Nanobody variants against a Uma2 family endonuclease

The target was a Uma2 family endonuclease from Kitasatospora purpeofusca.

Target sequence: MSSVVLGLPERSRVEVIGGEFVVAPYPPVVHAAIRSDLHEGLFRAESRDEGFPWQVLQHVGVDLAEVWDGYCPDLVLVSAEVDLLESAEDRYLRPDEISLVAEVTAYPGAHNDRRPVSGKPTKWSGYARSGVPCYLLVDRDPRQPGVTLFGEPNKAEAAYRTLG

Starting nanobody, numbered sequentially along the chain: QVQLVESGGGMVQPGGSLRLSCAASGFTFSDYFMSWVRRAPGKGPEWVSTINRDGNGTNYADSVKGRFTISRDNAKNTLYLQMNSLKPEDTALYYCAAIKLGGYDFHWGQGTQVTVSS

In silico complex, binder last:
């Protein structure tokens, strides 16, 4: 299968953030549990709102052509009008197909889920630059845990407005 | 079976040039972001450059910007790194890496040695 490893786990989950390959460790069980709770909550909201026109996906890649990056969000809402069953099995999603992304922070690398503090791009700024309408951050920082909904992306500034 | 085979390394004097190639097989090359990573003696891996799937978006580490150029030829399943104005600190084993997002599909080659010495 894979032949040579440069000291990194084969088949590691890797993102391209600010042009760099960022290797994500295999997520701990608690991270997966939070993703599952988030998925369930969105599914229940979908069931209550007749005409709720989204599909909730996990484990998909997003090709962010505007910033030349590629991310693997923890969870993504795609419009129900997007026909995923006609898609090639291996294709990436594009930002214009996405209504919301959700990221659950994990250590190390949680800074990549947040607004940049040093001017170096993060996924938060990459999604905003690409026009993804909503960004849901589940921040597991034990000093200040929280869930923040960001929206109204400003593509020129690569920034979101906090909505709640 | 997935293979990434780097070539084009060698010994060169400071200020010289080399062109590295990475031949890919066993996967759909055009679905992958590609990167060059290097490992100098006694150091950890260092990212060098990344190119997006269709080749129109590139990024470079500050240490190589302006001297190195990454490119790809999707018809030939080949990734390239043109290295100009080489310095002794560029001495390293250079690896290509392939990543397909949305899963754990990540591959490395065996590397090609670049040695820059006077």
């Amino acid at each position: 299968m894979s032949s040579v490893v440069l000291g990194l786990p084969e088949r590691s989950r890797v993102e391209v953030i600010g042009g760099e390959f960022v290797v994500a460790p295999y997520p701990p069980v608690v991270h997966a549990a939070i993703r599952s709770d988030l998925h369930e909550g969105l599914f229940r909201a979908e069931s209550r709102d007749e005409g709720f026109p989204w599909q909730v996906l996990q484990h998909v890649g997003v090709d962010l052509a505007e910033v030349w990056d590629g991310y693997c969000p923890d969870l993504v809402l795609v419009s129900a009008e997007v026909d995923l069953l006609e898609s090639a099995e291996d294709r990436y999603l594009r930002p214009d197909e996405i209504s919301l992304v959700a990221e659950v922070t994990a250590y190390p690398g949680a800074h990549n889920d947040r607004r940049p503090v040093s001017g170096k791009p993060t996924k938060w700024s990459g999604y905003a630059r690409s026009g993804v309408p909503c960004y849901l951050l589940v921040d597991r920082d034990p000093r200040q845990p929280g869930v923040t909904l960001f929206g109204e992306p400003n593509k020129a500034e690569a920034a979101y407005r906090t909505l709640g | 079976q997935v293979q990434l085979v780097e070539s084009g390394g060698g010994m060169v004097q400071p200020g010289g040039s080399l062109r590295l190639s990475c031949a890919a097989s066993g996967f759909t090359f055009s679905d992958y972001f590609m990167s060059w990573v290097r490992r100098a003696p006694g150091k950890g891996p260092e990212w060098v450059s990344t190119i997006n799937r269709d080749g129109n978006g590139t990024n470079y580490a500050d240490s190589v910007k302006g001297r190195f150029t990454i490119s790809r030829d999707n018809a030939k399943n080949t990734l390239y790194l043109q290295m100009n104005s080489l310095k002794p600190e560029d001495t390293a084993l250079y690896y290509c890496a392939a990543i397909k997002l949305g899963g754990y599909d990540f591959h490395w080659g065996q590397g090609t040695q670049v040695t820059v010495s006077s």

None of these binders was made or assayed, and all structures and binding effects described here are computed predictions.

The first mutant, N52→W + R53→I + Y104→Q, was a poorer predicted binder than the starting nanobody. It put two hydrophobic side chains into CDR2, removing a positive charge, and took an aromatic ring out of CDR3. Neither design could be placed reliably on the target, so there were no contacts to explain the difference. The start remained the baseline, the best design so far and the one to which the next swap was applied.

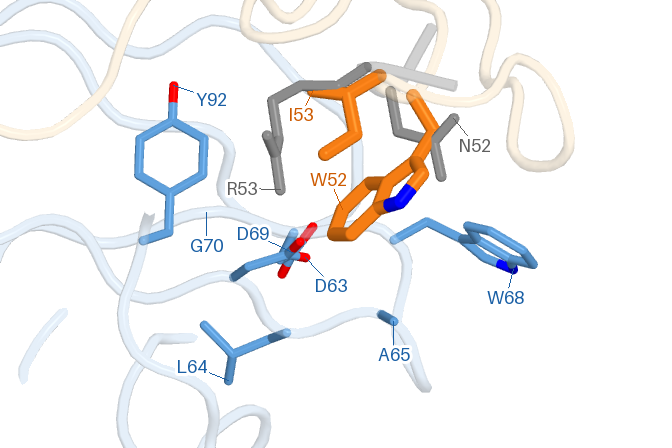
The binder swaps N52→W + R53→I, with old side chains in gray, new ones in orange and target residues, including D63, W68 and Y92, in blue. In every panel, a dashed line is a polar contact in that particular model; some don't hold up in repeat predictions, and the text doesn't count them.

I99→L, in CDR3, was predicted to be beneficial. The nanobody now had a well-defined position on the target, with the leucine resting against target V14, E15 and F21. Leucine and isoleucine are equal in size but branch at different carbons, so the gain may have come from a better fit to this largely hydrophobic surface. This mutant became the baseline.

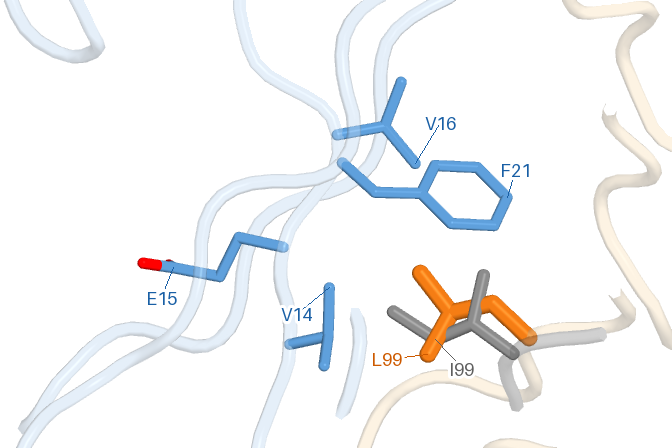
I99→L in the binder, beside target V14, E15, V16 and F21.

With G57→N in CDR2, predicted affinity was much lower. The glycine had only grazed target W68, yet replacing it left the whole binding mode uncertain. Glycine can adopt backbone angles that are costly for other residues, and the loop may have depended on that freedom. The glycine stayed.

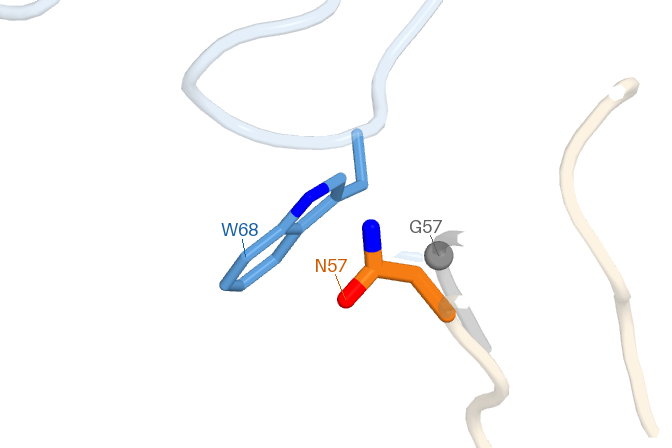
G57→N in the binder, near target W68.

The predicted effect of F33→W, in CDR1, was positive. The phenylalanine had contacted target V16, F21, D69 and G70. Tryptophan kept these partners, reached target D63 and Y92, and formed a hydrogen bond to the backbone of target W68. Its broader ring carries an NH donor that phenylalanine lacks, which probably suited a site that mixed nonpolar surface with exposed backbone. The swap was carried forward.

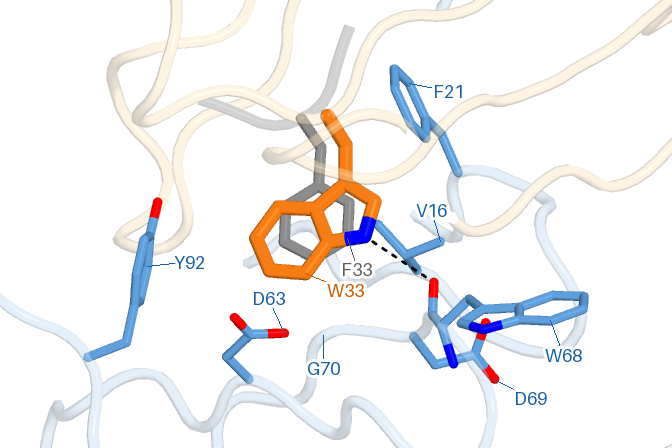
F33→W in the binder, among target residues including V16, F21, D63, W68 and Y92.

A97→V, at the base of CDR3, was inferior by the score and was dropped. Both alanine and valine lay against target F21, so the extra carbons found no new partner, while binder K100 lost its contact with target D90. A branched side chain here may have nudged the rest of the loop out of position.

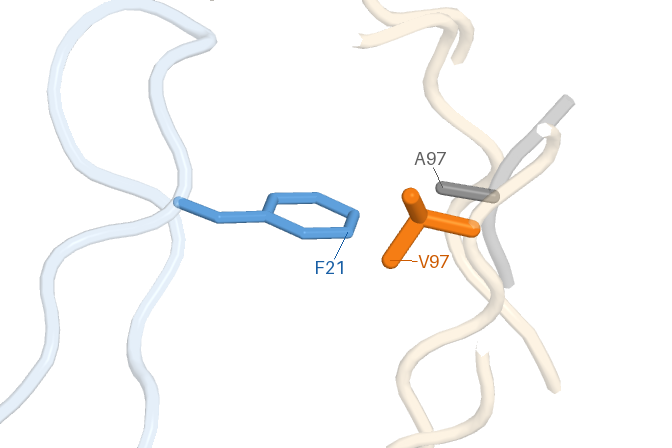
A97→V in the binder, next to target F21.

W33→N was predicted to be strongly deleterious. The binder's tryptophan had spanned the surface from target V16 and F21 to D63 and Y92, and with asparagine no reliable complex emerged. Asparagine can also donate a hydrogen bond, but it presumably lacked the reach and the broad flat face that this site favored. The baseline kept its tryptophan.

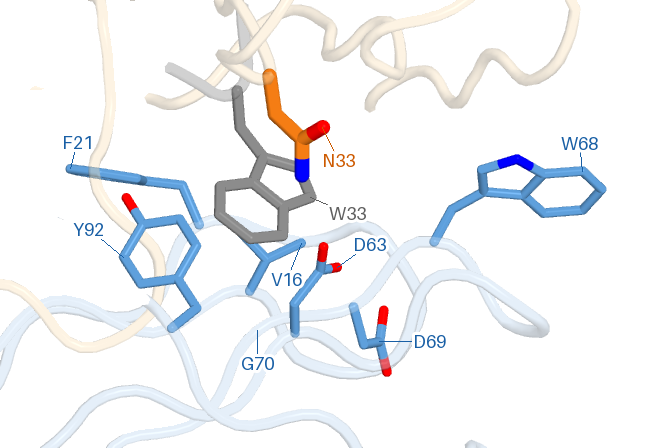
W33→N in the binder, with target residues including V16, F21, W68 and Y92.

S35→G, in CDR1, gave a better predicted binder. The serine had pressed against target F21, whereas the glycine hardly reached it. Nearby contacts shifted as well: binder T50 met target F21, binder W33 let go of it, and binder W47 and T50 stopped packing against target G19. Removing a polar hydroxyl may have given the target's ring a more comfortable seat, although the contacts alone did not make the gain obvious. The swap joined the baseline.

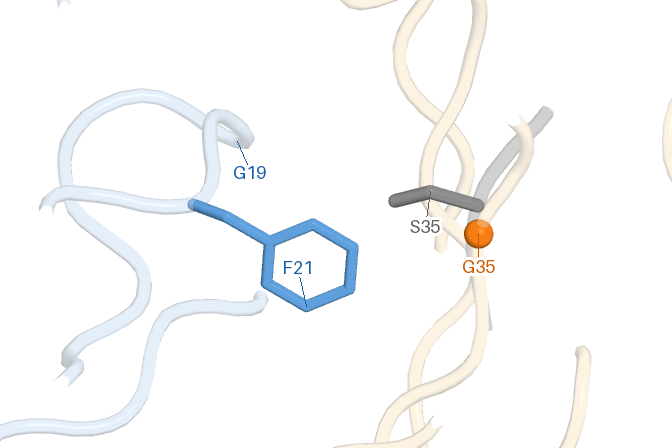
S35→G in the binder, with target G19 and F21.

Y104→H, in CDR3, was predicted to be neutral. The tyrosine had lain along target R11 and S12, and the histidine leaned on target R13 instead. One ring's contacts seem to have been worth about as much as the other's, and the tyrosine was retained.

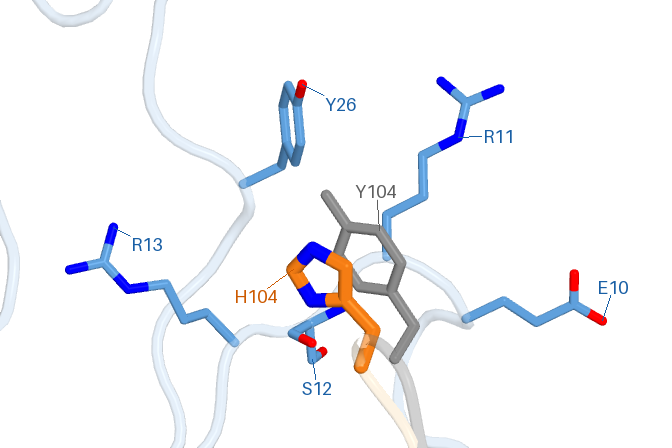
Y104→H in the binder, near target residues including R11, S12 and R13.

For N56→A + N59→Y + F106→W, predicted affinity was lower. In CDR2, residue 56 only brushed target W68 before and after. The new tyrosine kept the contact with target G19, added G18 and W68, and hydrogen-bonded to the backbone of target V67. Binder W33, T50 and N52 also gained contacts. In CDR3, however, the tryptophan held on to target L8 and V14 but lost F21. That loss might have outweighed the additions, though no swap was tested alone. A longer list of contacts did not make a better design, and the baseline stood.

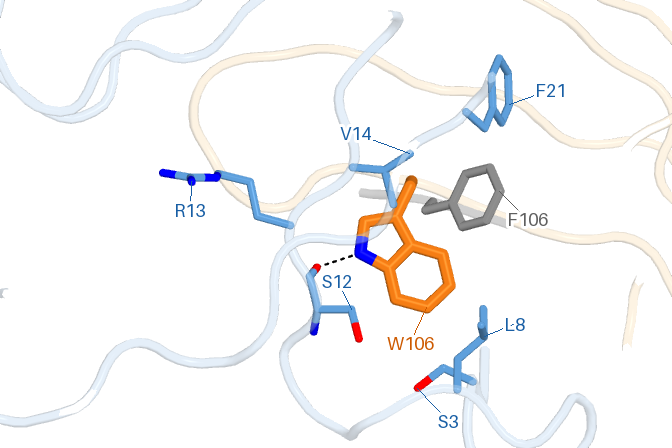
The binder's F106→W swap, with target residues including L8, V14 and F21.

G102→W, in CDR3, left predicted affinity about the same. The glycine had sat at the fringe of target H59, V60, G61 and C72, while the tryptophan lay against target D90, R91 and Y92. Binder W47 also regained target G19. The cost of covering charged residues may have offset the added packing. The swap was not kept.

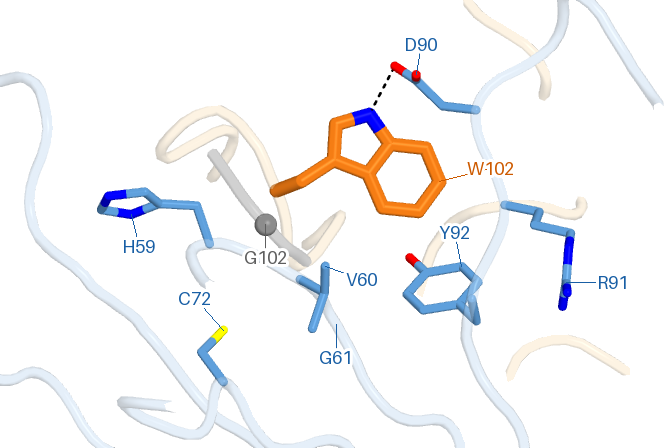
G102→W in the binder, with target H59 to G61, C72 and D90 to Y92.

G57→F made a far poorer predicted binder. The ring made real contact with target W68, and elsewhere binder W47 met target F21, binder K100 met target Y92, and binder N59 hydrogen-bonded to the backbone of target G18. In exchange, binder L101 lost target G61 and binder F106 lost target L8. These trades did not readily explain so large a drop. Since polar asparagine and aromatic phenylalanine both fared badly, the likelier reason was that the CDR2 backbone favored glycine, which was again retained.

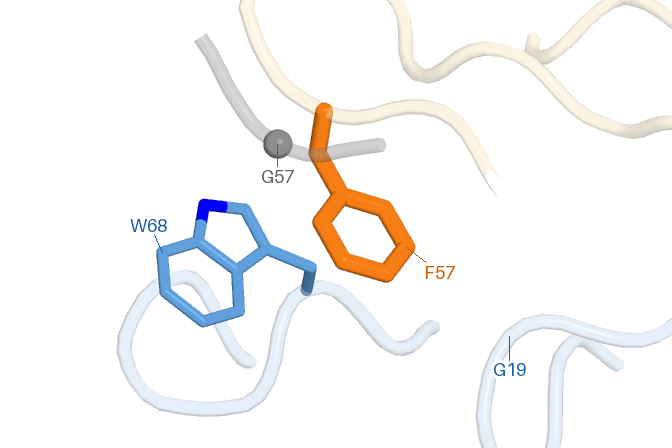
G57→F in the binder, beside target G19 and W68.

The combination D31→L + L101→F + Y104→H had a negative predicted effect. Binder positions 31, in CDR1, and 101, in CDR3, both kept their backbone hydrogen bonds to target Y92, and the new leucine added a contact with target D90. The phenylalanine stayed on target G70 and Y92 but traded G61 and C72 for E15 and V16. The histidine only skimmed target R11 and Y26, and binder W47 picked up target F21. Because Y104→H had been neutral alone, suspicion fell on the other two swaps or on the combination. None was carried forward.

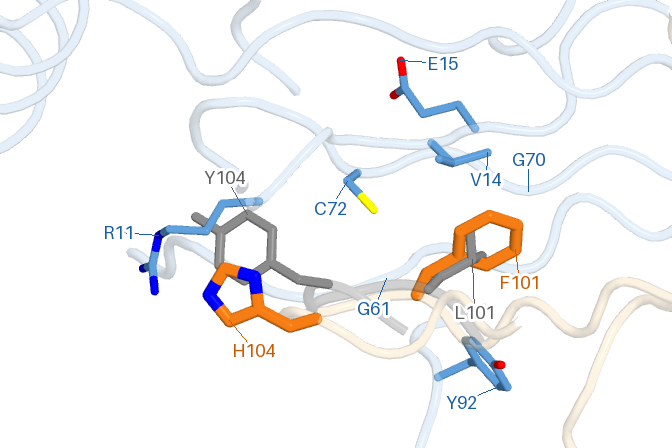
L101→F + Y104→H in the binder, with target residues including R11, E15, G70 and Y92.

T58→V, in CDR2, was about level with the baseline by the score. It replaced a hydroxyl with a methyl group on a side chain of similar shape, and both versions made only glancing contact with target W68. The hydroxyl apparently mattered little there, and the baseline was unchanged.

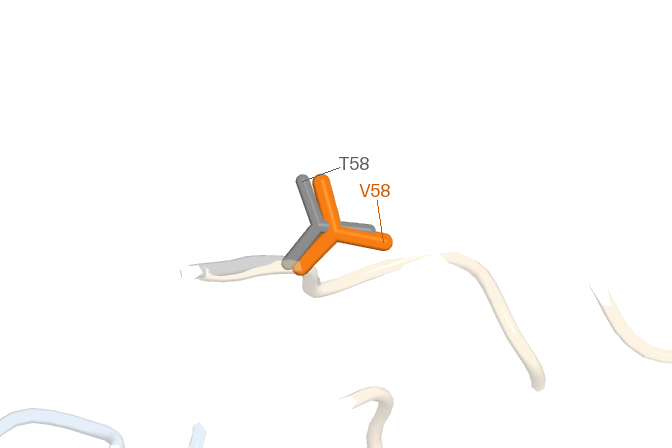
T58→V in the binder, with no target residue close enough to be drawn.

Predicted affinity was higher for N59→P + L99→F + G102→Q. The proline in CDR2 preserved the contact with target G19. In CDR3, the phenylalanine kept target V14 and F21 and exchanged E15 for V16, a more hydrophobic set of partners. The glutamine hydrogen-bonded to the backbone of target G61 and rested against target Y92. The binder's framework also engaged, with V37 meeting target F21 and W47 meeting target G19 and F21. Meanwhile, binder D31 lost its backbone hydrogen bond to target Y92, and binder W33 lost target D63 and Y92. Fuller burial of target F21 and the new hydrogen bond could both have helped, but the credit could not be divided. All three swaps entered the baseline.

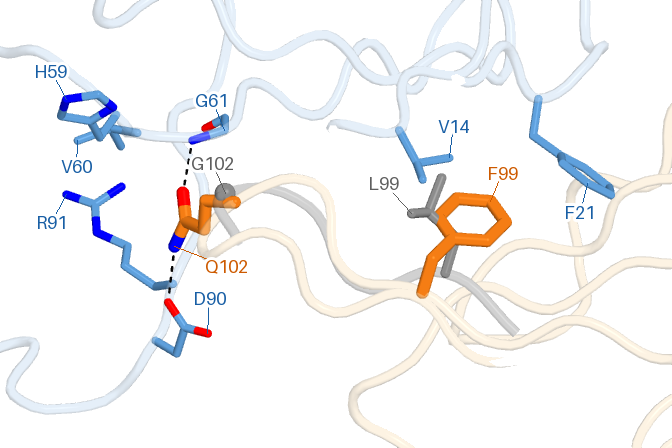
L99→F + G102→Q in the binder, with target residues including V14, F21 and G61.

Q102→P was predicted to be deleterious. Proline gave up the hydrogen bond to target G61 and the contact with target Y92, coming only loosely near target R13, H59, V60 and C72. Binder D31 and W33 recovered the contacts they had just lost, but W33 slipped off target D69, and binder V37 and W47 parted from target F21. Glycine and tryptophan had performed alike at this position in an earlier baseline, so size alone was an unlikely cause. The missing hydrogen bond or proline's rigid backbone seemed more plausible. The glutamine stayed.

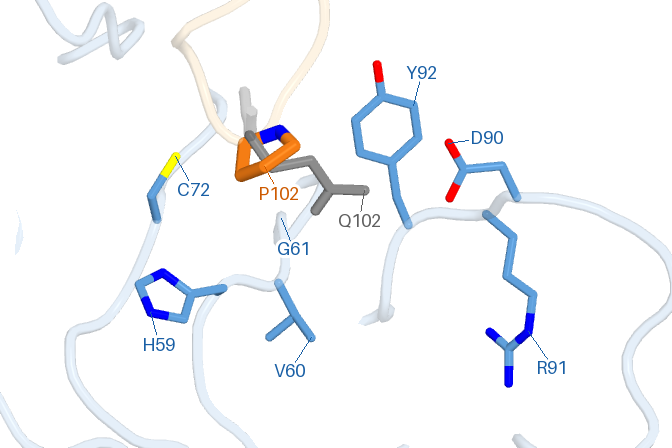
Q102→P in the binder, with target residues including H59, G61, C72 and Y92.

The best design overall differed from the start by F33→W + S35→G + N59→P + I99→F + G102→Q. It was a far better predicted binder than the starting nanobody, and its interface was modelled with confidence.

Final sequence: QVQLVESGGGMVQPGGSLRLSCAASGFTFSDYWMGWVRRAPGKGPEWVSTINRDGNGTPYADSVKGRFTISRDNAKNTLYLQMNSLKPEDTALYYCAAFKLQGYDFHWGQGTQVTVSS

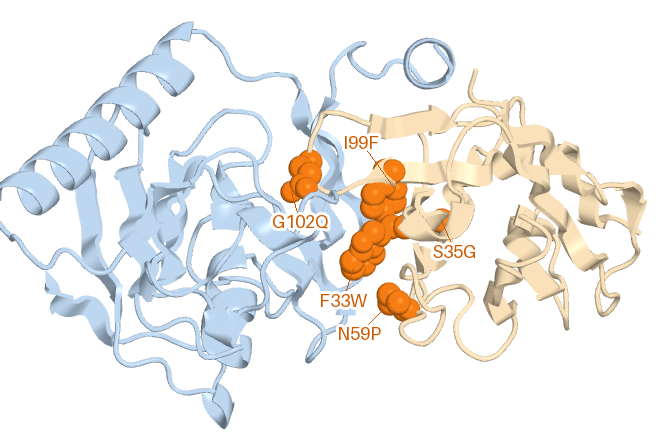
The whole final complex, with the target in pale blue, the binder in pale orange and the side chains that differ from the start as orange spheres.

The predictions favored a binder that covered the target's hydrophobic strand residues V14, V16 and F21 with well-fitted, mostly nonpolar side chains. Binder F99 lay across that patch, and binder V37, W47, T50, A97 and W108 helped surround target F21. Binder F106 extended the cover to target L8 and V23, while binder Y95 and W108 met target L6. At binder position 33, tryptophan was preferred to phenylalanine and strongly preferred to asparagine. Small residues had their place too, with glycine favored at binder position 35 and alanine at 97.

Around that core, the favored design made polar links. Binder R53 and K100 formed salt bridges with target D63 and D90, respectively, suggesting that positive charges suit those positions. Binder T50 and Q102 hydrogen-bonded to the target backbone at G19 and G61, and the backbone of binder L101 bonded to target Y92. Binder positions 58 and 104 tolerated the conservative swaps tried. The predictions argued against a small polar residue at binder position 33, extra bulk at 97, proline at 102 and replacing the glycine at 57, even with a side chain that added contacts.